User: The target is the bacterial putative type II secretion system protein HxcR: MLATLHTNDAVSAVNRLIDMGVEPFLLASSMLGVLAQRLVRRLCNQCKEEDPTAPGTWRPVGCPACNQTGYSGRTGIHELFCIDDDIRTLIHQGAGEQALRASAAKAGMFSLREDGERWIRSGATAPEEILRVTRDA

The starting nanobody, numbered sequentially along its chain: QVKLQESGGGLVQPGESLTLSCAVSVRGPIPYREGWYRQAPGKQREMVASIFSDGYTIYLDSVKGRFTVSRDNTKNTVKLQMNSLKPEDTAIYYCNARGFSGEAFSEYWGQGTQVTVSS

This is the structural model for those sequences.
């Protein structure tokens, strides 16, 4: 089953479902994972400039091709929270969001900000875009 | 916050090697980019090597093949292995980190460590 829920990130979905009245035992036994997505603007390829103080990253400028915004198009950043046995145990125990996030990080989960770093490195977006869409955590 | 503490600088002969180390103390999210800059007398500070949180590295062209940046996640340190050193490498070397600090984009610098390659 796939379902959608409004939350700040993938890990927050557990507490949101509990707040909505879902029993923690049911979450721990039935949930496979949660995917959060945010869209960031892509830098305009016509006018973007490499940051002279941090080579390998790029910044928006603005030109006629992008209507002076510095951006053209969008790409996704993602956080995939996999419900493994350690996470199931934590959910069953009523563990808080911080504990869930720590366990997921040990298992290799990238946060939305960490996932966005590949787009910064490739020049597809700017660090400010990652900050803009993840600020409310 | 991020605090950076360099070590490993010194005086060496041309062709010798030196390892710089930067202890990274983080309260909060890990920086997305860490690395080394250098500044020779009378010159602008320049990026020497950077390492991203996913392990991708970038080098100044003149040091490629001679310098290696790496991160030891167990010790939370960023190292710069400098081989085949030349007099042109003489500079103050600074550890640098870039990251997100809550609602802001942040950049952090160490105090610097002197590397001198005798001519």
């Amino acid at each position: 089953m796939l379902a959608t829920l409004h939350t700040n990130d993938a890990v927050s979905a557990v507490n949101r479902l509990i707040d909505m009245g879902v029993e923690p035992f049911l979450l721990a036994s039935s949930m496979l994972g949660v995917l959060a997505q945010r869209l960031v603007r892509r830098l305009c390829n016509q006018c973007k400039e490499e940051d002279p103080t941090a080579p390998g990253t790029w910044r928006p400028v603005g030109c006629p091709a992008c209507n002076q915004t510095g951006y053209s198009g969008r790409t996704g950043i993602h956080e995939l929270f996999c419900i493994d046995d350690d996470i199931r145990t934590l959910i069953h125990q009523g563990a808080g969001e911080q504990a869930l996030r720590a366990s997921a990080a040990k298992a290799g989960m990238f946060s939305l900000r960490e996932d966005g770093e590949r787009w910064i490195r490739s020049g597809a977006t700017a660090p400010e875009e990652i900050l803009r869409v993840t600020r409310d955590a | 916050q991020v605090k950076l503490q360099e070590s490993g600088g010194g005086l060496v002969q041309p062709g010798e090697s030196l390892t710089l180390s930067c202890a990274v103390s983080v309260r909060g999210p890990i920086p997305y980019r860490e690395g080394w800059y250098r500044q020779a007398p009378g010159k602008q500070r320049e990026m020497v090597a950077s390492i991203f949180s996913d392990g991708y590295t970038i080098y100044l062209d003149s040091v490629k093949g001679r310098f290696t940046v790496s991160r030891d996640n167990t010790k939370n340190t960023v190292k710069l292995q400098m081989n085949s050193l030349k007099p042109e490498d003489t500079a103050i070397y600074y550890c640098n980190a870039r990251g997100f600090s809550g609602e802001a984009f942040s950049e952090y610098w160490g105090q610097g460590t002197q590397v001198t390659v005798s001519s």

All structures and effects on binding here are computed, not measured.

The first variant carries Y32S and Y56F. In the nanobody, Tyr32 of CDR1 packs against the target's Glu117 and Pro127, and Tyr56 of CDR2 against its Arg121. Is this pair predicted to hurt binding?

Reply: Yes, badly, and no reliable binding pose emerges. Losing the ring at 32 may leave a gap against the target's helices, but the two effects cannot be separated. The starting design remains the current lead.

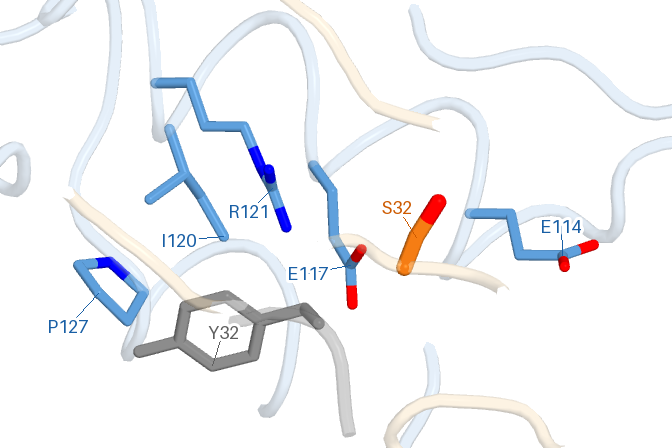
Y32S near the target's Glu117, Arg121 and Pro127, with the old side chain gray, the new one orange and target residues blue. Throughout, dashed lines are the polar contacts of just the one model drawn; the discussion ignores those that don't recur across predictions.

User: Gly102 in CDR3 hydrogen-bonds through its backbone to the target's Arg113. Is G102N expected to increase affinity?

Reply: No; little change is expected, and it is not kept. Asn102 only grazes the target, and the nanobody's Tyr32 leaves the target's Pro127. The backbone of neighboring Ser101 takes over the bond to Arg113, which probably compensates.

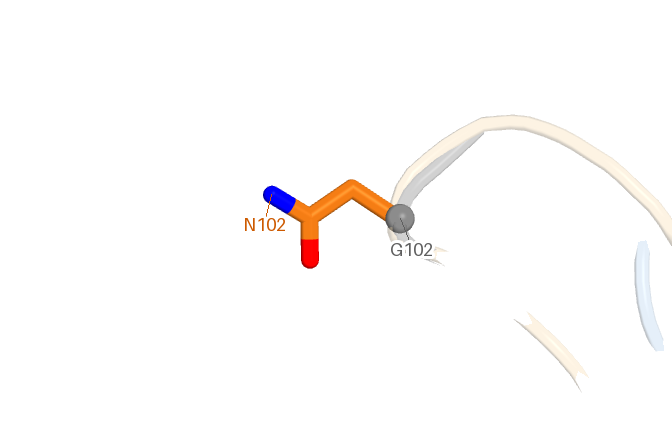
G102N, with no target residue close enough to be drawn.

User: Next come R33S, Y56W, A104S and F105H. Arg33 hydrogen-bonds to the target's backbone at Ala54 and Pro55. Tyr56 rests on the target's Arg121, Ala104 brushes its Leu131, and Phe105 lies against its Pro127. Any predicted binding penalty?

Reply: Yes, a penalty, and the complex cannot be modelled with confidence. Serine is probably too short to replace Arg33's bonds, though any of the four could be responsible.

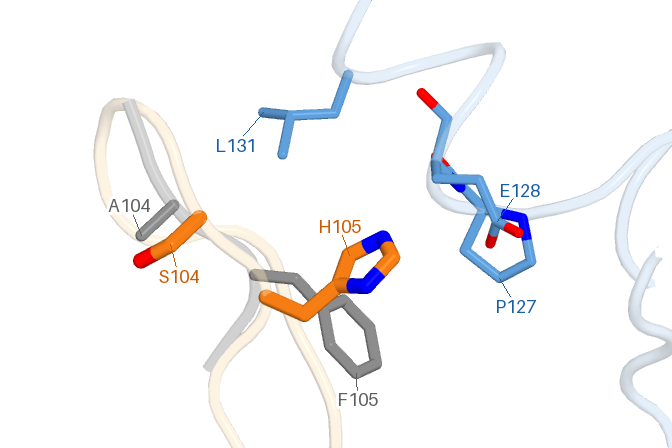
F105H and A104S beside the target's Pro127, Glu128 and Leu131.

User: Consider P31D, S53L, Y56F and F100Y. Pro31 has no steady contact, Ser53 hydrogen-bonds to the target's Glu117, and Tyr56 covers its Arg121. Phe100 in CDR3 sits among the target's Arg113, Pro127, Ile130 and Leu131. Does this set improve predicted recognition?

Reply: No, predicted recognition worsens sharply, with no dependable pose. Leucine cannot keep the serine's hydrogen bond, and a hydroxyl may fit poorly in Phe100's largely nonpolar pocket, but neither effect is isolated.

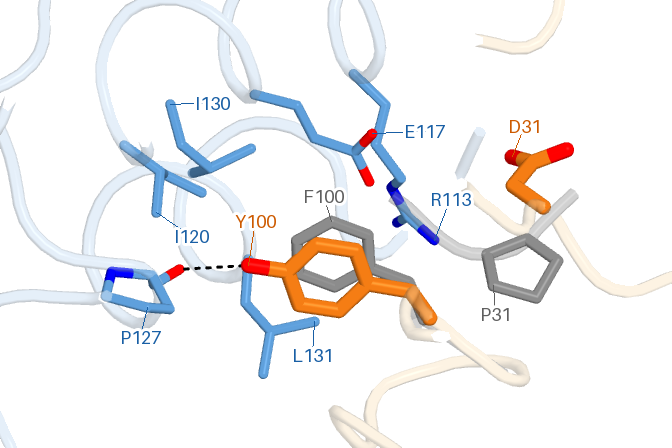
F100Y and P31D, with the target's Arg113, Pro127, Ile130 and Leu131.

User: Now Y56P, I58E, G102N and F105Y. On the target, Tyr56 contacts Arg121, Ile58 skims Pro55 and Gly56, Gly102 bonds to Arg113, and Phe105 meets Pro127. Do these push predicted affinity up or down?

Reply: Up, and this variant becomes the current lead. The pose shifts. Tyr105 hydrogen-bonds to the target's Glu117 and packs against it, Ile120 and Pro127. Pro56 still rests on the target's Arg121, Glu58 grazes that residue, and Asn102 keeps the backbone bond. The nanobody's Arg33 loses its hold on the target's Ala54, while Asp54 of the nanobody gains contact with the target's Phe110. A ring that both packs and bonds makes Tyr105 a plausible contributor, but the gain belongs to the whole set.

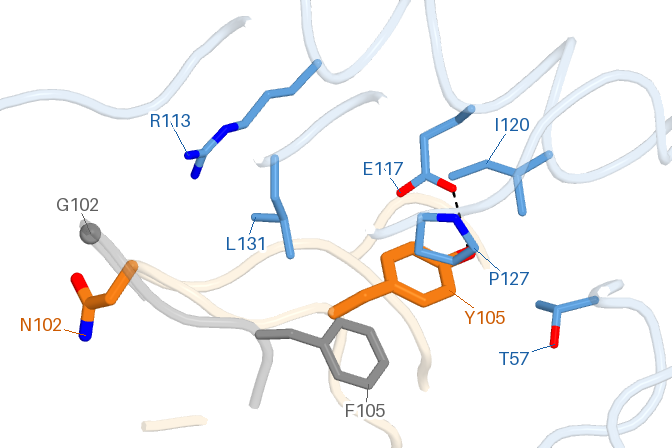
F105Y and G102N with the target's Arg113, Glu117, Ile120 and Pro127.

User: Glu107 in CDR3 lies at the edge of the target's Thr53 and Ala54. Is E107Q predicted to hurt binding?

Reply: No, it is predicted to help, and it joins the current lead. Gln107 hydrogen-bonds to the backbone of the target's Thr53, probably because an amide can donate a hydrogen bond where a carboxylate cannot. The nanobody's Arg98 adds bonds to the target's Ala54 and Thr57, although its Glu103 loses a salt bridge to the target's Arg135.

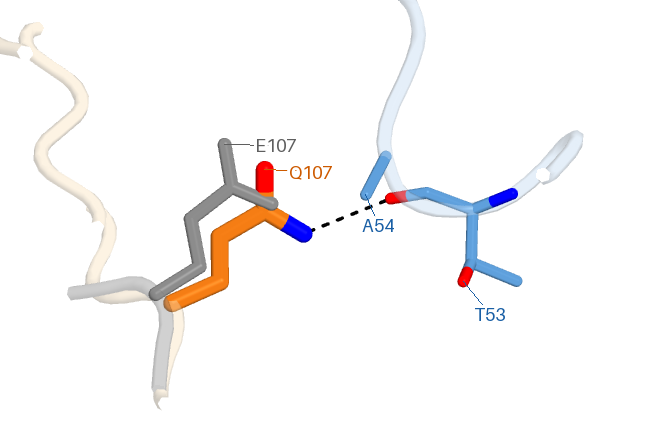
E107Q beside the target's Thr53 and Ala54.

User: Take R98Y, G99A, A104L and Y105Q, all in CDR3. Arg98 bonds to the target's Ala54, Pro55 and Thr57, and Tyr105 engages its Glu117, Ile120 and Pro127. Gly99 and Ala104 only brush the target. Is affinity expected to increase?

Reply: No; a large decrease is expected, and no convincing pose is found. The likely cost is removing two well-connected side chains at once, one holding the target's loop and one its helices.

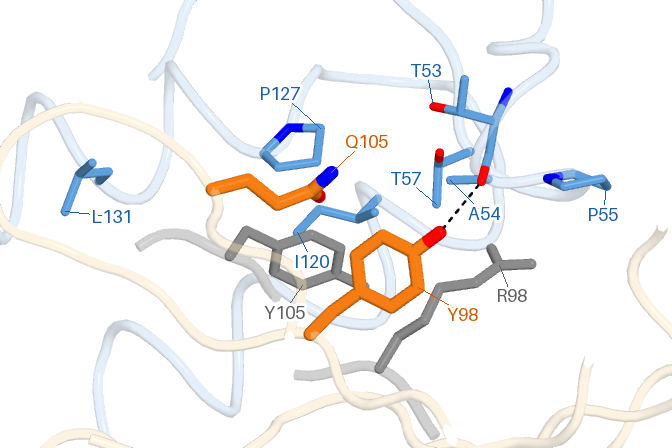
R98Y and Y105Q with the target's Ala54, Pro55, Thr57, Ile120 and Pro127.

User: Tyr32 now packs against just the target's Glu117. Any predicted penalty from Y32F alone?

Reply: Yes, a heavy one. Phe32 still meets Glu117, and the nanobody's Asp54 gains a salt bridge to the target's Arg121. However, Pro56 comes off that arginine and Gln107 loses its bond to the target's Thr53. Removing the hydroxyl may alter how this lead sits, but the contacts hardly explain so large a drop.

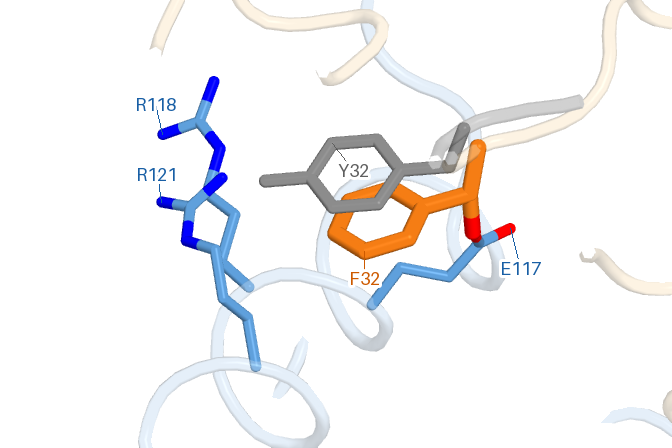
Y32F near the target's Glu117, Arg118 and Arg121.

User: What about Y32F with D54E, R98A and F100R? Tyr32 touches the target's Glu117, Asp54 its Phe110, and Arg98 its loop around Pro55, while Phe100 fills the pocket by its Ile130. Does predicted recognition improve?

Reply: No, it is predicted to be far worse, without a credible pose. Alanine cannot make Arg98's side-chain bonds, and arginine at 100 would bring a charge into a mostly nonpolar site next to the target's Arg113. Both may contribute.

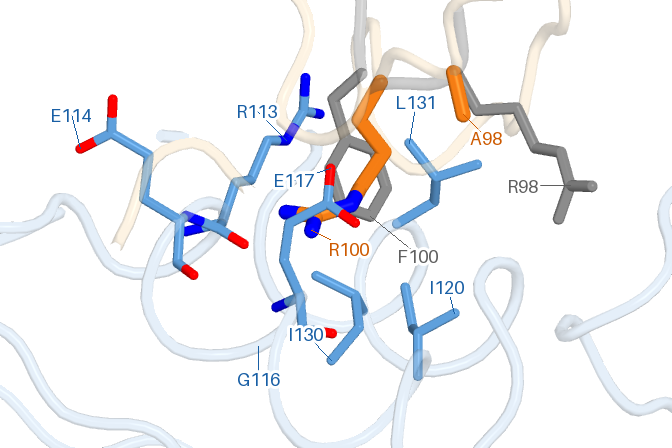
F100R and R98A, laid onto the earlier design's pose, with the target's Arg113, Glu117, Ile120 and Ile130.

User: Another variant pairs Y32F with E103R. Tyr32 leans on the target's Glu117, and Glu103 in CDR3 lightly touches its Leu131 and Arg135. Which way does predicted affinity move?

Reply: Down, a long way. Phe32 stays on Glu117, and Arg103 merely skims Leu131. Again the nanobody's Asp54 pairs with the target's Arg121 while Pro56 leaves it. Y32F alone already fares badly, so the charge reversal cannot be blamed; it simply provides no rescue.

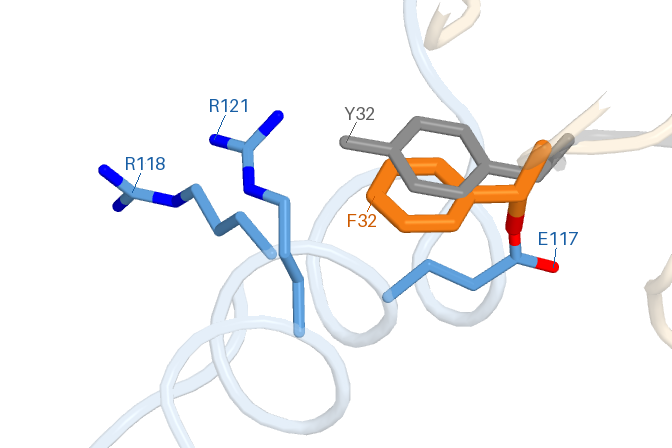
Y32F with the target's Glu117, Arg118 and Arg121.

User: Next are Y32L, R33K, F100L and A104G. Tyr32 contacts the target's Glu117 and Phe100 occupies its helical pocket, while Arg33 and Ala104 make only glancing contact. Do these hurt predicted binding?

Reply: Yes, predicted binding suffers greatly, and the nanobody has no well-defined placement. Two flat rings become smaller, branched side chains that may pack less well, though the individual costs are unknown.

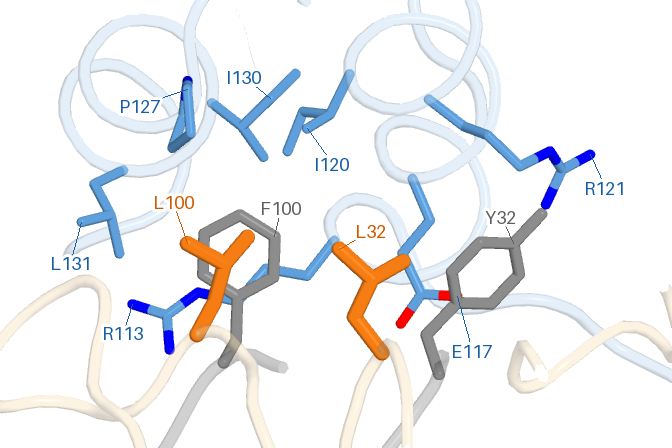
F100L and Y32L with the target's Arg113, Glu117, Arg121 and Ile130.

User: Now Y32F comes with G99K. Tyr32 packs on the target's Glu117, which Gly99 in CDR3 just grazes. Is an increase in affinity expected?

Reply: Yes, an increase is expected, and both substitutions enter the current lead. Phe32 now lies against the target's Glu117, Arg118 and Arg121. The nanobody's Asp54 forms the salt bridge to Arg121, Pro56 leaves it, and Arg98 loses its bond to the target's Ala54.

Since Y32F alone is harmful, G99K makes the difference in this background. Yet Lys99 has no steady target contact. It may act indirectly, perhaps by restricting a loop that glycine leaves flexible.

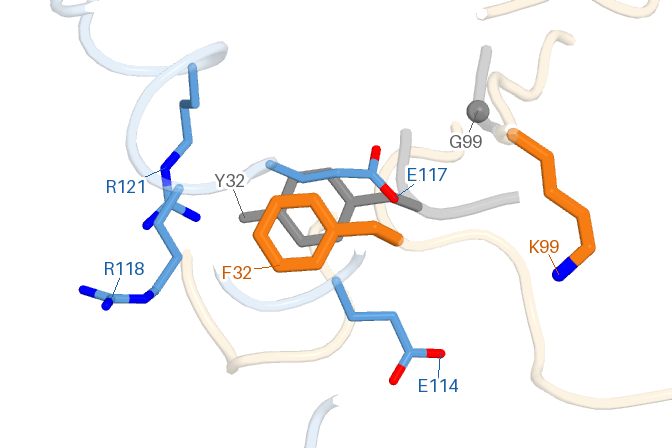
Y32F and G99K near the target's Glu114, Glu117, Arg118 and Arg121.

User: With Phe32 spanning the target's Glu117, Arg118 and Arg121, does F32L carry a predicted penalty?

Reply: Yes, a large one. Leu32 settles instead against the target's Arg113, Glu114 and Glu117. The nanobody's Phe100 and Tyr105 lose their packing on Glu117, and Tyr105 also leaves the target's Ile120. A ring at 32 seems to help keep these neighbors seated.

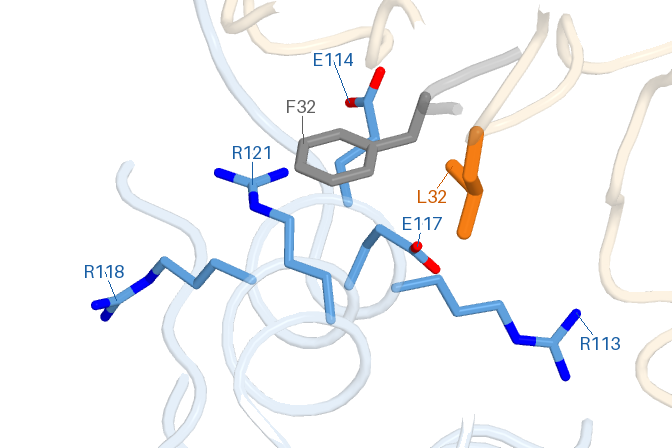
F32L with the target's Arg113, Glu114, Glu117, Arg118 and Arg121.

User: Phe100 is surrounded by the target's Arg113, Glu117, Ile120, Pro127, Ile130 and Leu131. Does F100S confer better predicted recognition?

Reply: No, predicted recognition falls steeply, and no trustworthy pose remains. Small, polar serine would leave the pocket largely empty. This single substitution is the clearest evidence that Phe100 anchors the modelled interface.

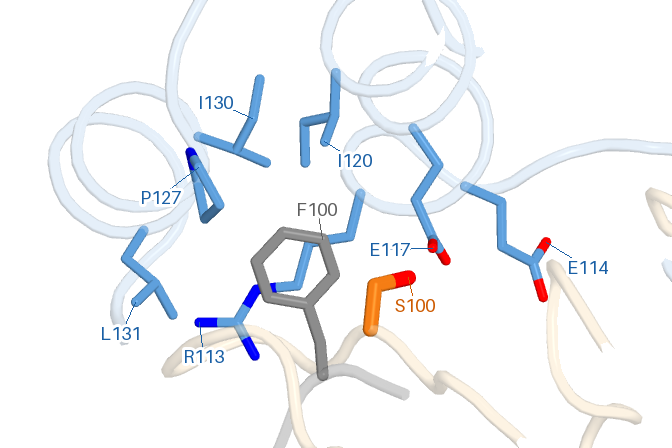
F100S, laid onto the earlier design's pose, among the target's Arg113, Ile120, Pro127, Ile130 and Leu131.

User: Phe52 in CDR2 packs against the target's Arg121. Does F52Q send predicted affinity up or down?

Reply: Far down. Gln52 contacts the target's Phe110 instead, and the nanobody's Asp54 loses both Phe110 and its salt bridge to Arg121. The nanobody's Arg33 pairs with the target's Glu117 but also approaches the like-charged Arg121. The ring probably gives that arginine a flat surface to lie on, positioning it for Asp54.

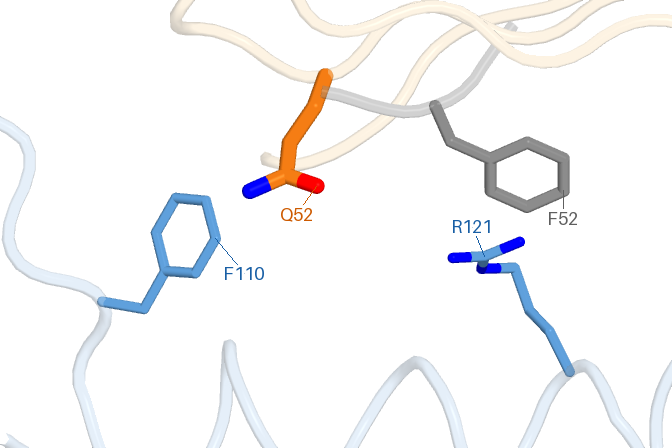
F52Q with the target's Phe110 and Arg121.

User: Ser101 bonds through its backbone to the target's Arg113, and Glu103 brushes its Leu131 and Arg135. Are S101G and E103D together predicted to hurt binding?

Reply: Yes, severely. Gly101 keeps the backbone bond, and Asp103 even gains a salt bridge to Arg135. The only loss is Gln107's packing on the target's Ala54, so the contacts do not account for the drop. Glycine might loosen CDR3, but that is conjecture.

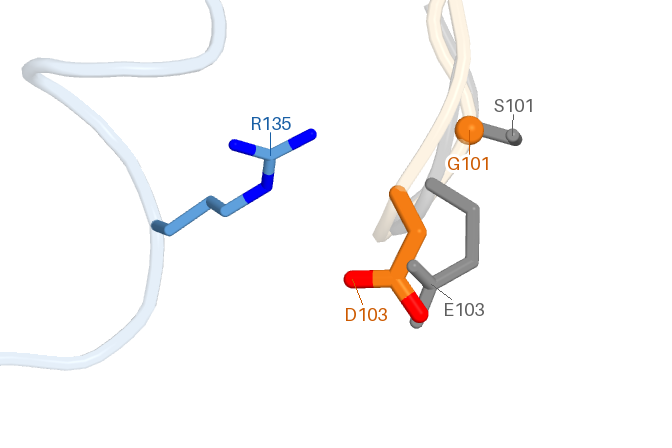
S101G and E103D with the target's Arg135.

User: Consider R33E, R98D, A104V and Y105I. Arg33 and Ala104 scarcely reach the target. Arg98 holds its Ala54 and Pro55, and Tyr105 its Glu117, Ile120 and Pro127. Is affinity expected to rise?

Reply: No; a large fall is expected, with the pose left uncertain. Aspartate lacks arginine's reach and hydrogen-bond donors, and isoleucine lacks tyrosine's ring and hydroxyl. Either could matter, as could the charge reversal at 33.

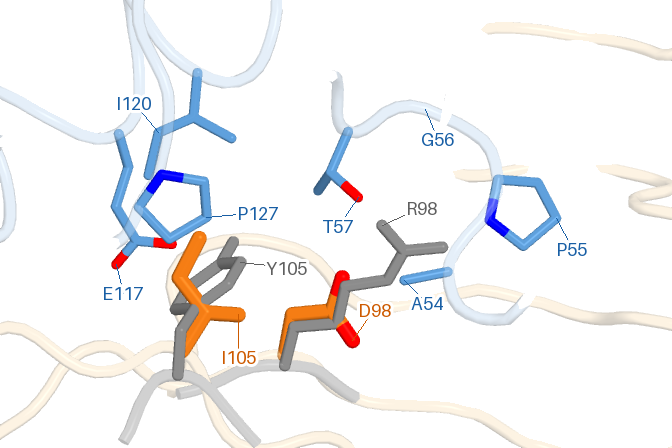
Y105I and R98D, laid onto the earlier design's pose, with the target's Ala54, Pro55, Glu117, Ile120 and Pro127.

User: Take F52T, D54E, E58S and F100Y. Phe52 packs on the target's Arg121, Asp54 pairs with it and touches its Phe110, and Glu58 grazes the same arginine. Phe100 fills the helical pocket. Any predicted penalty?

Reply: Yes, a severe one, with no reliable pose. Three side chains around the target's Arg121 change together, including the ring at 52, whose loss is costly with glutamine too. The effect of F100Y cannot be separated from theirs.

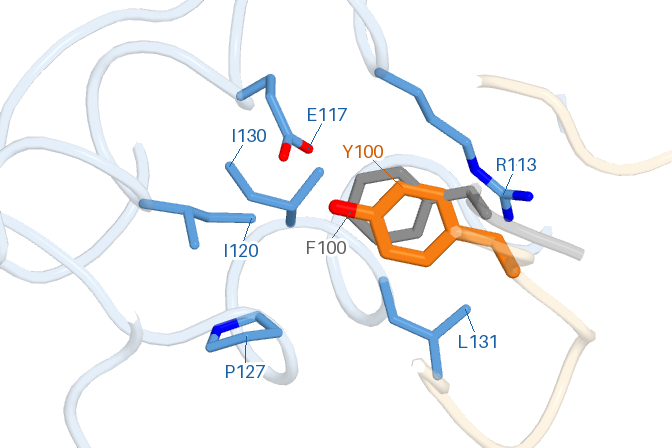
F100Y with the target's Arg113, Glu117, Ile120, Pro127, Ile130 and Leu131.

User: Which design is best overall, and what does this target want?

Reply: The best carries Y32F, Y56P, I58E, G99K, G102N, F105Y and E107Q. It is predicted to bind far better than the start, with moderate confidence in the interface.

Its sequence: QVKLQESGGGLVQPGESLTLSCAVSVRGPIPFREGWYRQAPGKQREMVASIFSDGPTEYLDSVKGRFTVSRDNTKNTVKLQMNSLKPEDTAIYYCNARKFSNEAYSQYWGQGTQVTVSS

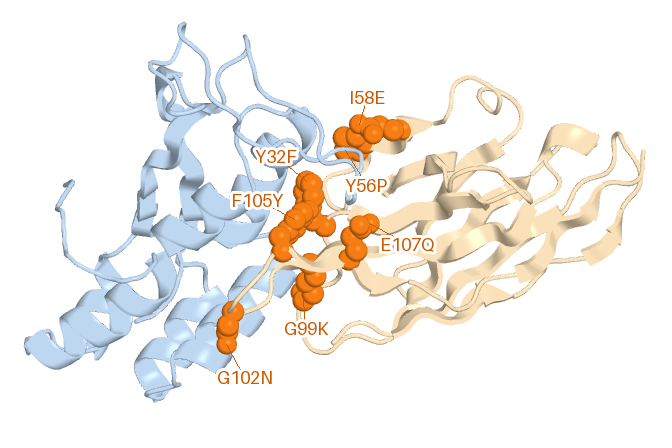
The whole final complex, with the target pale blue, the nanobody pale orange and side chains that differ from the start as orange spheres.

The predictions favor aromatic rings against the target's helices. The nanobody's Phe100 fills the pocket lined by the target's Ile120, Pro127, Ile130 and Leu131, and Tyr105 packs alongside while hydrogen-bonding to the target's Glu117. Position 32 also prefers a ring, though phenylalanine succeeds only together with Lys99.

Around these, the predictions favor well-placed polar partners. The target's Arg121 takes a ring at nanobody position 52 and a carboxylate at 54, and its Arg113 takes a backbone bond from CDR3. The target's loop from Thr53 to Pro55 suits hydrogen-bond donors, supplied by the nanobody's Arg98 and Gln107.

Avoid trading the rings at 32, 52 or 100 for smaller side chains. Be wary of replacing Arg98 or Tyr105, although that evidence comes only from combined substitutions. A new salt bridge alone is no sign of progress, since several variants gain one and are still predicted to bind far worse.